User: What is the target, and where is its site?

Model: It is a PqqD family protein from Sphingomonas. The site spans several strands, their loops and neighboring helices.

User: The starting binder is an antibody Fv.

Target: MIDDHSIIRRRPDLITADVDGESIVLNSVTGTFYQLNASAARIWQLVESPQTLAAMVAHLTERFDVTAEQCRVDVLELIESLQGRGLVETA

Starting design: VH: QVQLQQSGPELVRPGVSVKISCKGSGHSFTNYIFHWVRQSHVKSLEWIGVIFAEDGNTNYNQRFKGKATMTVDKSSSTAYLELARLTSEDSAIYYCSRASVEFSFRPYYWGQGTTLTVSS VL: DIMLTQSPLSLPVSLGDQASISCRSSQGSPDKFFNPILEWYLQKPGQSPKLLIYKISKRFSGVPDRFSGSGSGTDFILKISRVEAEDLGVYYCFQIQDDTMTFGGGTKLEIK

A model of the two together, with the target as the first chain:
């Protein structure tokens, strides 16, 4: 279960290309490519360094017009999607 | 400048293997991702797979597993495509293509192509 | 696996005509956080393919503004507003989704 203190980080062996405000993530072990949409790319950039869920929500609510409650829901949904694809892990 | 120089045309009999080379120029070979693509009159463009020059890791189109083997040689800055048990259906132009980080790992820089003819 | 169906397979035109090429994917994106990678390539006679449109609608550097891409879901279109002689060749759509990369069958743009 991911909570506010869970640390989210990128798994190893991933290569990212950030072009035109989007990110493509390449798993160099499996050879899979993922094109993240603009909102997912913002979260992906935050986890270039390990981050807690709380820190991500705080960063996003300071910079975008979104409530902390809605932001937390959206971030959790994305983290679960990334985790299911083997792109992030919890520490 | 990025230039990909492929080996010359091949005319071979059925049942043999052939190895096509793609020599990269430029700065660091190991930071590159190479695609292999073939083009025939019947099937048009078909993606064969991708190889990561850093680690030699590969991802193959399922249709080419057992047919194609991709490797890299860091010392000669060369990517290779080996094709086994050739049949006339393997006659095609084979391209290597290098991905660029600026273009999000897409096949962007293309070699000139290597024509393979398998006599029937 | 993803299948990309292009139509028409051959498109005879006169210079100055508008041309429209269709590409239909057998699958849409399965996840709201990920976009399908959908691109268009042009292969002129005797040359290797060259990137023309990426991200569905973005022209690659140096591509004239008479080229436009559009589409969503499973249906994508490339338009050429006024065909010039240098535009002749075979157009391919291309899609990446997860570990699957697929070219369409091609559309030959040729003079009537």
């Amino acid at each position: 279960m991911i909570d506010d203190h869970s640390i989210i980080r990128r798994r190893p062996d991933l290569i990212t290309a950030d072009v035109d405000g989007e990110s493509i993530v390449l798993n160099s072990v499996t050879g899979t490519f993922y094109q993240l949409n603009a909102s997912a790319a913002r979260i992906w950039q935050l986890v270039e360094s390990p981050q807690t869920l709380a820190a991500m929500v705080a960063h996003l609510t300071e910079r975008f017009d979104v409530t902390a409650e809605q932001c937390r829901v959206d971030v959790l949904e994305l983290i679960e999607s990334l985790q299911g694809r083997g792109l992030v892990e919890t520490a | 400048q990025v230039q990909l120089q492929q080996s010359g045309p091949e005319l071979v009999r059925p049942g043999v293997s052939v190895k096509i080379s793609c020599k990269g120029s430029g700065h660091s070979f190991t930071n590159y991702i190479f695609h292999w693509v073939r083009q025939s009159h019947v099937k048009s463009l078909e993606w064969i797979g991708v190889i990561f020059a850093e680690d030699g890791n590969t991802n193959y189109n399922q249709r080419f597993k057992g047919k194609a083997t991709m490797t890299v040689d860091k010392s000669s800055s060369t990517a290779y495509l080996e094709l086994a048990r050739l049949t006339s259906e393997d006659s095609a132009i084979y391209y290597c293509s290098r991905a660029s980080v600026e273009f999000s790992f897409r096949p962007y820089y293309w070699g000139q192509g290597t024509t393979l003819t398998v006599s029937s | 696996d993803i299948m990309l169906t292009q139509s028409p397979l051959s498109l005879p035109v006169s210079l100055g005509d508008q041309a429209s090429i269709s590409c239909r994917s057998s699958q849409g994106s399965p996840d709201k956080f990920f976009n399908p990678i959908l691109e268009w390539y042009l292969q002129k006679p005797g040359q290797s393919p060259k990137l023309l449109i990426y991200k569905i609608s973005k022209r690659f550097s140096g591509v004239p503004d008479r080229f436009s891409g559009s589409g969503s879901g499973t249906d994508f279109i490339l338009k050429i507003s006024r065909v010039e002689a240098e535009d002749l060749g075979v157009y391919y759509c291309f899609q990446i989704q997860d570990d699957t990369m697929t070219f369409g069958g091609g559309t030959k743009l040729e003079i009537k």

How should I read the results?

Model: All structures and binding effects are computed, not measured. Numbering is sequential along each chain. Binder residues are marked heavy or light; unmarked ones are the target's. The baseline is the best design so far.

User: Light F33 packs against A40, E77, L78 and S81, light F34 against Y34, L36 and R85, and light P36 grazes Q35. Will light F to H at position 33, F to G at 34 and P to S at 36 strengthen engagement?

Model: No, predicted binding is far weaker, with no reliable pose. Removing both phenyl rings probably costs much of the hydrophobic contact.

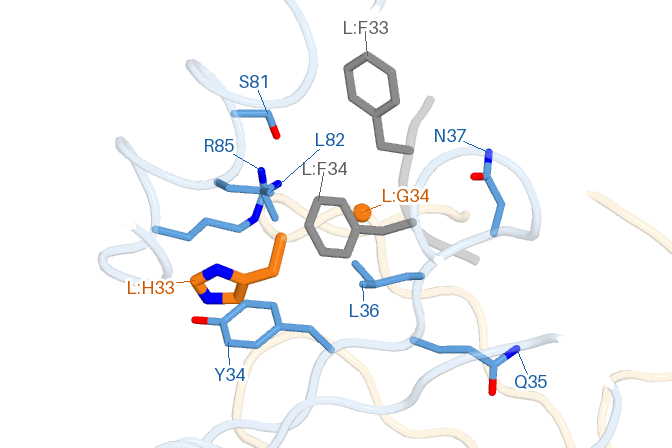
Light F33H and F34G overlaid on the earlier pose near Y34, L36, S81 and R85, with old side chains gray, new ones orange and target residues blue. Here and below, any dashes link polar atoms that lie close in one sampled model; the discussion ignores those that don't recur across predictions.

User: Heavy V101 brushes A17, and light D98 pairs backbones with F33. Could heavy V to S at position 101 and light D to F at 98 weaken the interaction?

Model: Yes, they likely weaken it. The phenylalanine keeps the pairing and reaches Y34 and R85, but heavy S101 and F105 lose A17, which may outweigh that gain.

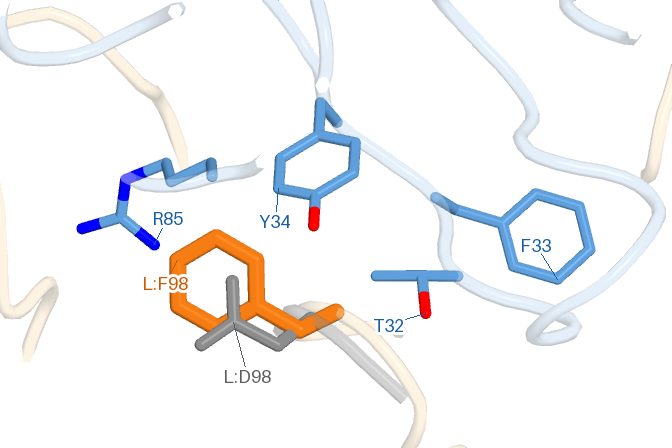
Light D98F beside F33, Y34 and R85.

User: Heavy F105 rests on I15, A17, I24, L26 and F33, light I37 on Q35, and light D99 skims T32. After heavy F to L at position 105, light I to S at 37 and light D to W at 99, how well does it bind?

Model: Probably far less well, and no dependable pose emerges. Leucine may underfill that broad hydrophobic patch, though any of the substitutions could contribute.

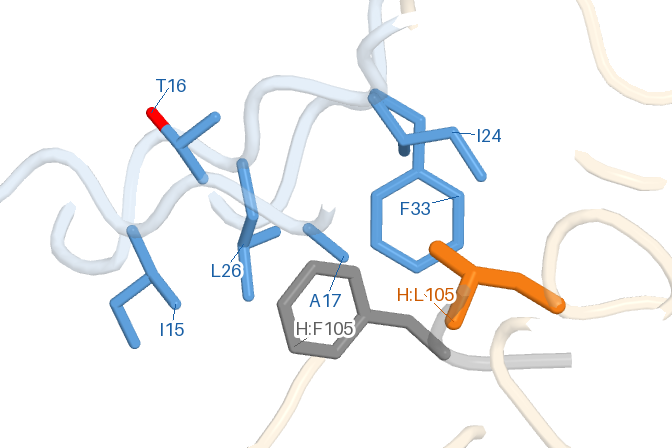
Heavy F105L among I15, A17, I24, L26 and F33.

User: Heavy N57 hydrogen-bonds to the S28 backbone, and heavy S104 grazes A17, V19 and I24. Is the design with heavy N to Y at position 57 and S to T at 104 worse than the baseline?

Model: Yes, predicted to be far worse, with its placement uncertain. Tyrosine may be too long to replace the amide's hydrogen bond.

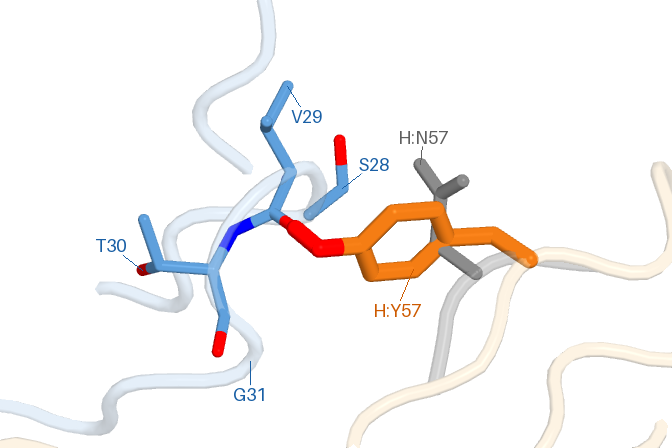
Heavy N57Y near S28, V29 and G31.

User: Heavy F52 contacts L26, S28 and G31, heavy V101 brushes A17, and light F33 lies against the helices. Do heavy F to W at position 52, heavy V to A at 101 and light F to L at 33 make a stronger binder?

Model: No, a far weaker one is predicted, without a trustworthy pose. Tryptophan may crowd the loop, or leucine may fit the helices poorly.

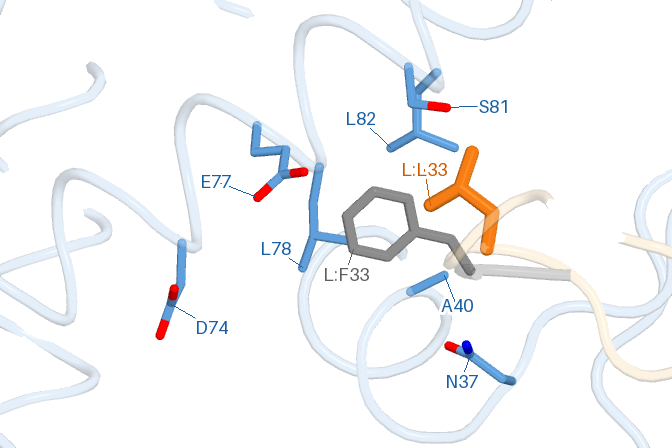
Light F33L near A40, E77, L78 and S81.

User: Heavy S104 grazes V19 and its neighbors, and light I96 contacts F33. Will heavy S to F at position 104 and light I to Q at 96 tighten binding?

Model: No, it is expected to stay about the same. The ring meets V19 and glutamine still touches F33. Gains elsewhere, including a salt bridge from light K58 to D20, perhaps offset light D98's lost backbone pairing.

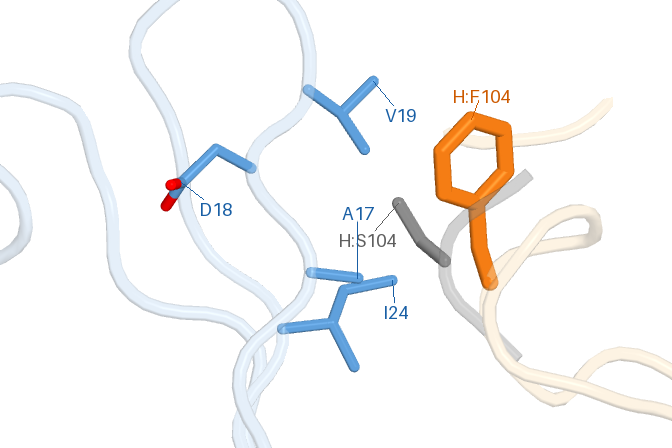
Heavy S104F near A17, V19 and I24.

User: Heavy N57 bonds to S28, and light I37 rests on Q35. Could heavy N to Y at position 57 and light I to S at 37 weaken the interaction?

Model: Yes, they likely do. Tyrosine lies against L26 and S28 without the hydrogen bond, heavy F52 loses S28 and G31, and serine hardly reaches Q35. Both original side chains probably fit better.

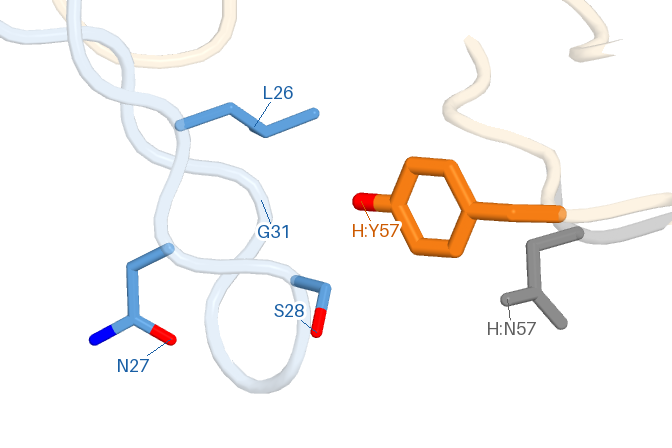
Heavy N57Y near L26, S28 and G31, with the old binder overlaid on the new pose.

User: Heavy F52 touches the S28 loop, light F33 the helices, and light D98 the F33 backbone. After heavy F to I at position 52, light F to Y at 33 and light D to G at 98, how well does it bind?

Model: Probably better, so this becomes the baseline. Tyrosine keeps most of the ring's packing and adds a hydrogen bond to E77, a plausible but unisolated benefit. Isoleucine contacts only S28, and glycine preserves the backbone pairing.

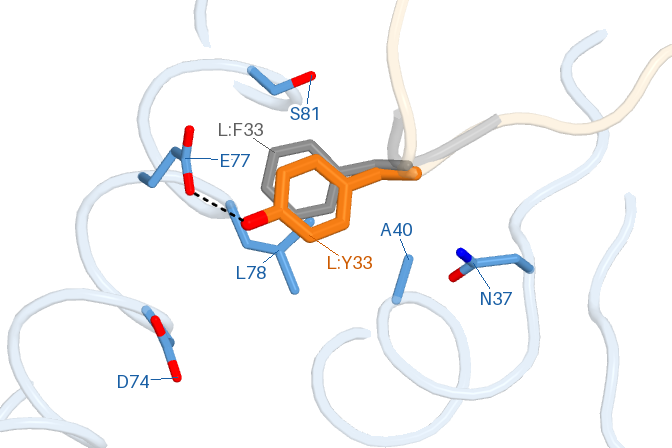
Light F33Y beside A40, E77 and L78.

User: Light D31 bonds to S81 and R85, light F34 contacts Y34, L36, R85 and now L87, and light Q97 skims F33. Is the design with light D to V at position 31, F to L at 34 and Q to Y at 97 worse?

Model: Yes, by prediction. Valine loses the hydrogen bond and salt bridge, leucine misses L87, and tyrosine adds no contact. The polar and packing losses may both matter.

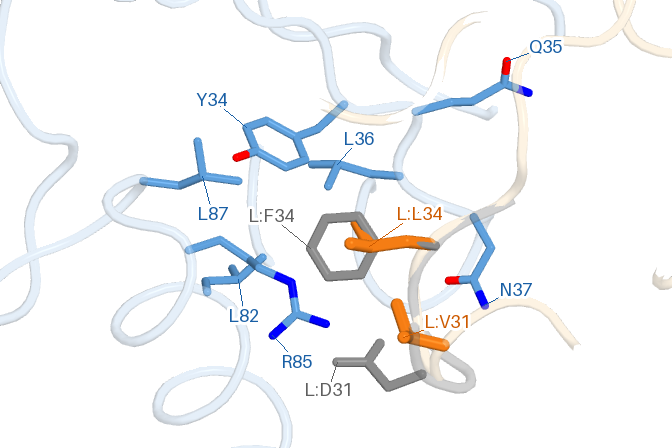
Light F34L and D31V near Y34, L36, R85 and L87.

User: Heavy D55 grazes S28. Light N35 contacts E22, Q35 and N37, and light P36 brushes Q35. Do heavy D to N at position 55, light N to K at 35 and light P to T at 36 make a stronger binder?

Model: Yes, it is modelled as stronger, and all are carried forward. Asparagine hydrogen-bonds to the S28 backbone, while lysine forms a salt bridge with E22 and still pairs backbones with Q35. Those new bonds probably help; threonine remains peripheral.

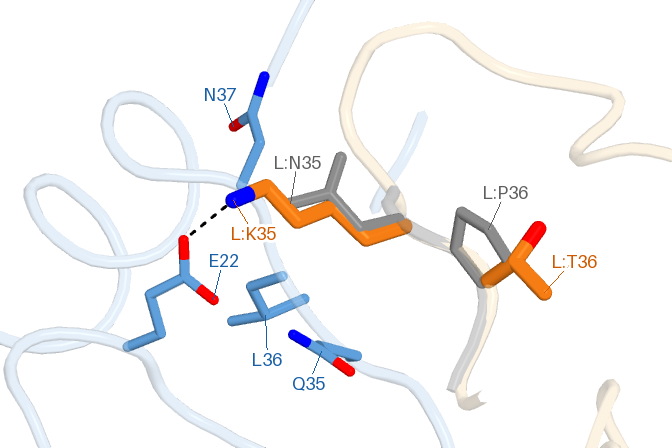
Light N35K and P36T near E22, Q35 and N37.

User: Heavy N59 hydrogen-bonds to the G31 backbone, and light D31 holds S81 and R85. Will heavy N to R at position 59 and light D to S at 31 strengthen engagement?

Model: No, it is predicted to weaken. Arginine touches G31 without bonding, serine only brushes its partners, and light K58 loses D20. The missing polar bonds are the likely cost.

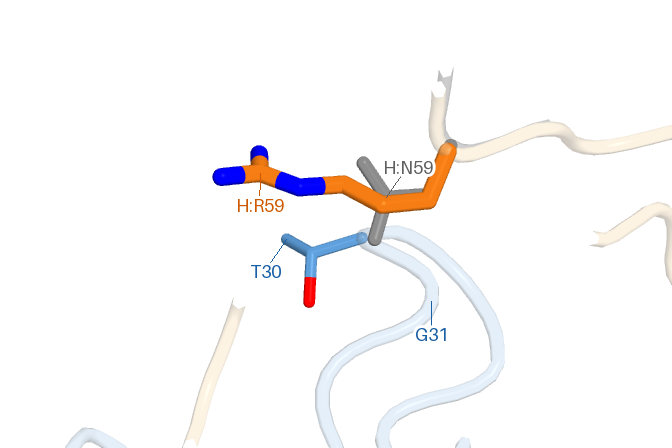
Heavy N59R beside T30 and G31.

User: Heavy I52 touches S28, light Y33 bonds to E77, and light I96 contacts F33. Could heavy I to V at position 52, light Y to I at 33 and light I to Y at 96 weaken the interaction?

Model: Yes, they likely weaken it. Valine keeps S28, but isoleucine trades E77 and L78 for L82 and R85, light Y96 moves to I24, and light D31 loses S81. This suggests a poorer fit against the helices.

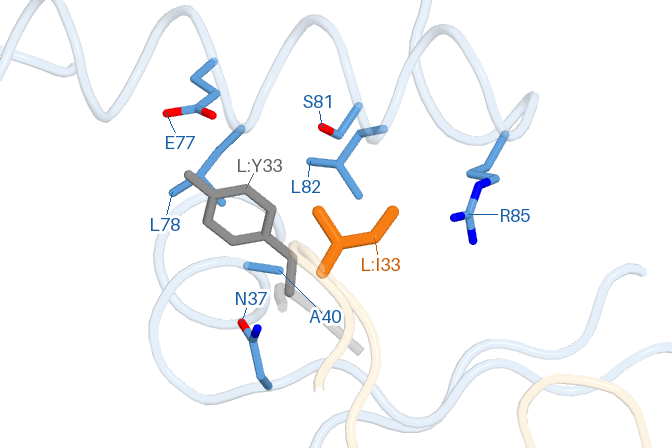
Light Y33I near E77, L78, L82 and R85.

User: Heavy N59 bonds to G31, and light G98 pairs backbones with F33. After heavy N to R at position 59 and light G to L at 98, how well does it bind?

Model: Probably less well. Both backbone bonds disappear, and leucine's new contact with R85 apparently does not compensate.

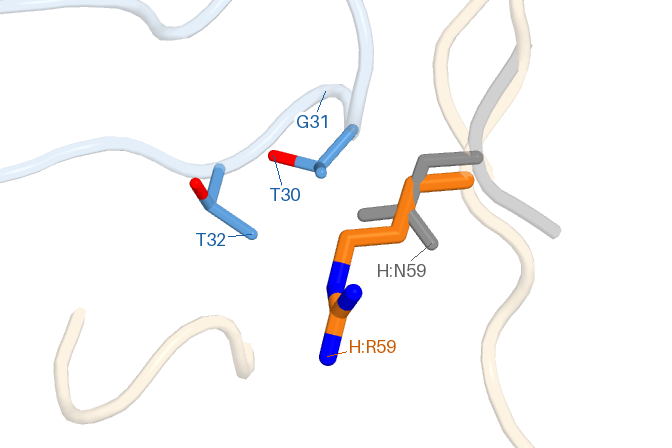
Heavy N59R near T30, G31 and T32.

User: Heavy V50 barely reaches G31 and F33, and light S29 has no stable contact. Is the design with heavy V to I at position 50 and light S to P at 29 worse?

Model: No, it is predicted to be better and becomes the baseline. Isoleucine packs against G31 and F33, its extra carbon plausibly filling a gap. Proline has no lasting contact, so its role is unclear.

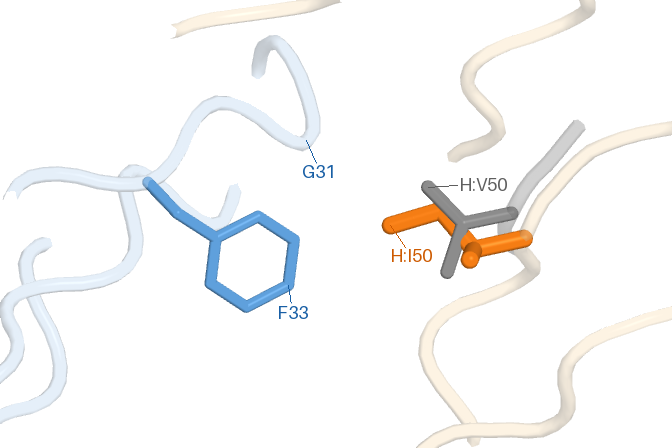
Heavy V50I beside G31 and F33.

User: Heavy F105 covers I15, A17, L26 and F33, and light Y33 contacts E77, L78 and S81. Do heavy F to Y at position 105 and light Y to L at 33 make a stronger binder?

Model: No, the prediction is far weaker. Tyrosine touches only I24 and F33, perhaps because its hydroxyl suits the hydrophobic patch poorly. Leucine loses E77 and L78, and light D31 loses S81.

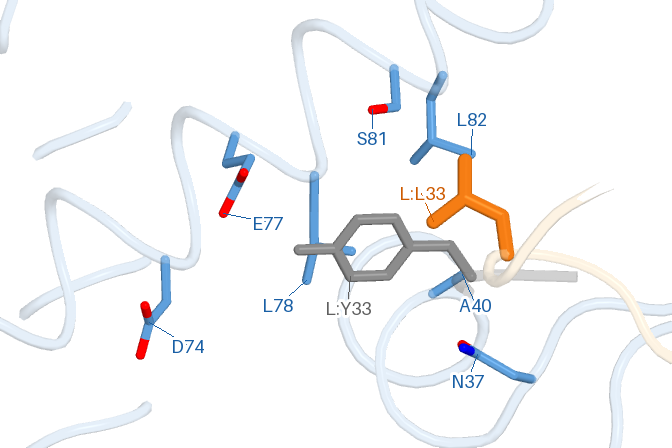
Light Y33L near E77, L78 and S81.

User: Light K55 hydrogen-bonds to the V19 backbone, and light I96 contacts F33. Will light K to I at position 55 and I to V at 96 tighten binding?

Model: Yes, tighter binding is predicted, and both are kept. Isoleucine packs against V19, valine retains F33, light I37 gains F33 and Y34, and light Y33 regains A40. Closer nonpolar packing may explain it.

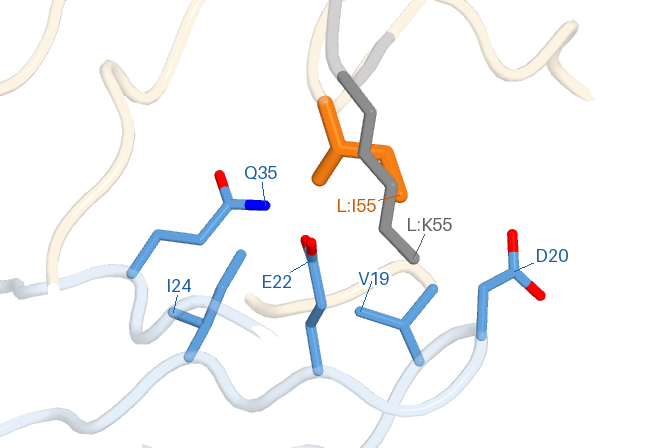
Light K55I near V19, D20 and E22.

User: Which design is best overall?

Model: That last one, with a confidently modelled interface and far better predicted binding than the start.

Final design: VH: QVQLQQSGPELVRPGVSVKISCKGSGHSFTNYIFHWVRQSHVKSLEWIGIIIAENGNTNYNQRFKGKATMTVDKSSSTAYLELARLTSEDSAIYYCSRASVEFSFRPYYWGQGTTLTVSS VL: DIMLTQSPLSLPVSLGDQASISCRSSQGPPDKYFKTILEWYLQKPGQSPKLLIYIISKRFSGVPDRFSGSGSGTDFILKISRVEAEDLGVYYCFQVQGDTMTFGGGTKLEIK

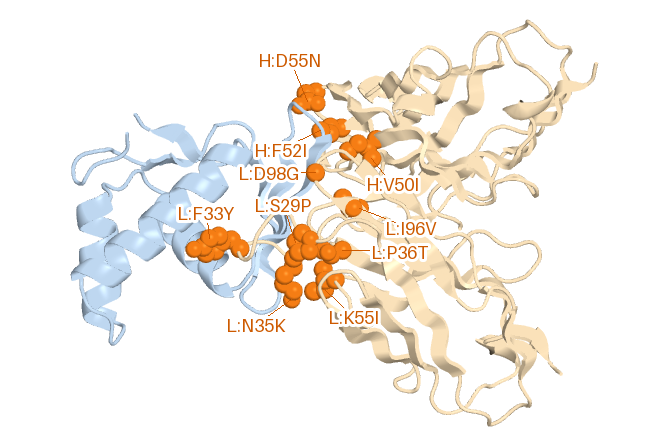
The final complex, with the target pale blue, the binder pale orange and substituted side chains as orange spheres.

User: What does this target want from a binder?

Model: Substitutions came in groups, so individual preferences are inferred. The predictions favor aromatic anchors: heavy F105 on the hydrophobic strands, light Y33 against the helices and E77, and light F34 by Y34 and L36. Around F33 and V19 they favor aliphatic residues such as heavy I50 and light I37, I55 and V96.

At the edges they favor heavy asparagines 55, 57 and 59 for the S28 and G31 backbones, light D31 near S81 and R85, and light K32, K35 and K58 opposite E77, E22 and D20. They argue against replacing the anchor rings with aliphatic residues, adding a hydroxyl at heavy 105, or putting bulky side chains at heavy 57, heavy 59 or light 98.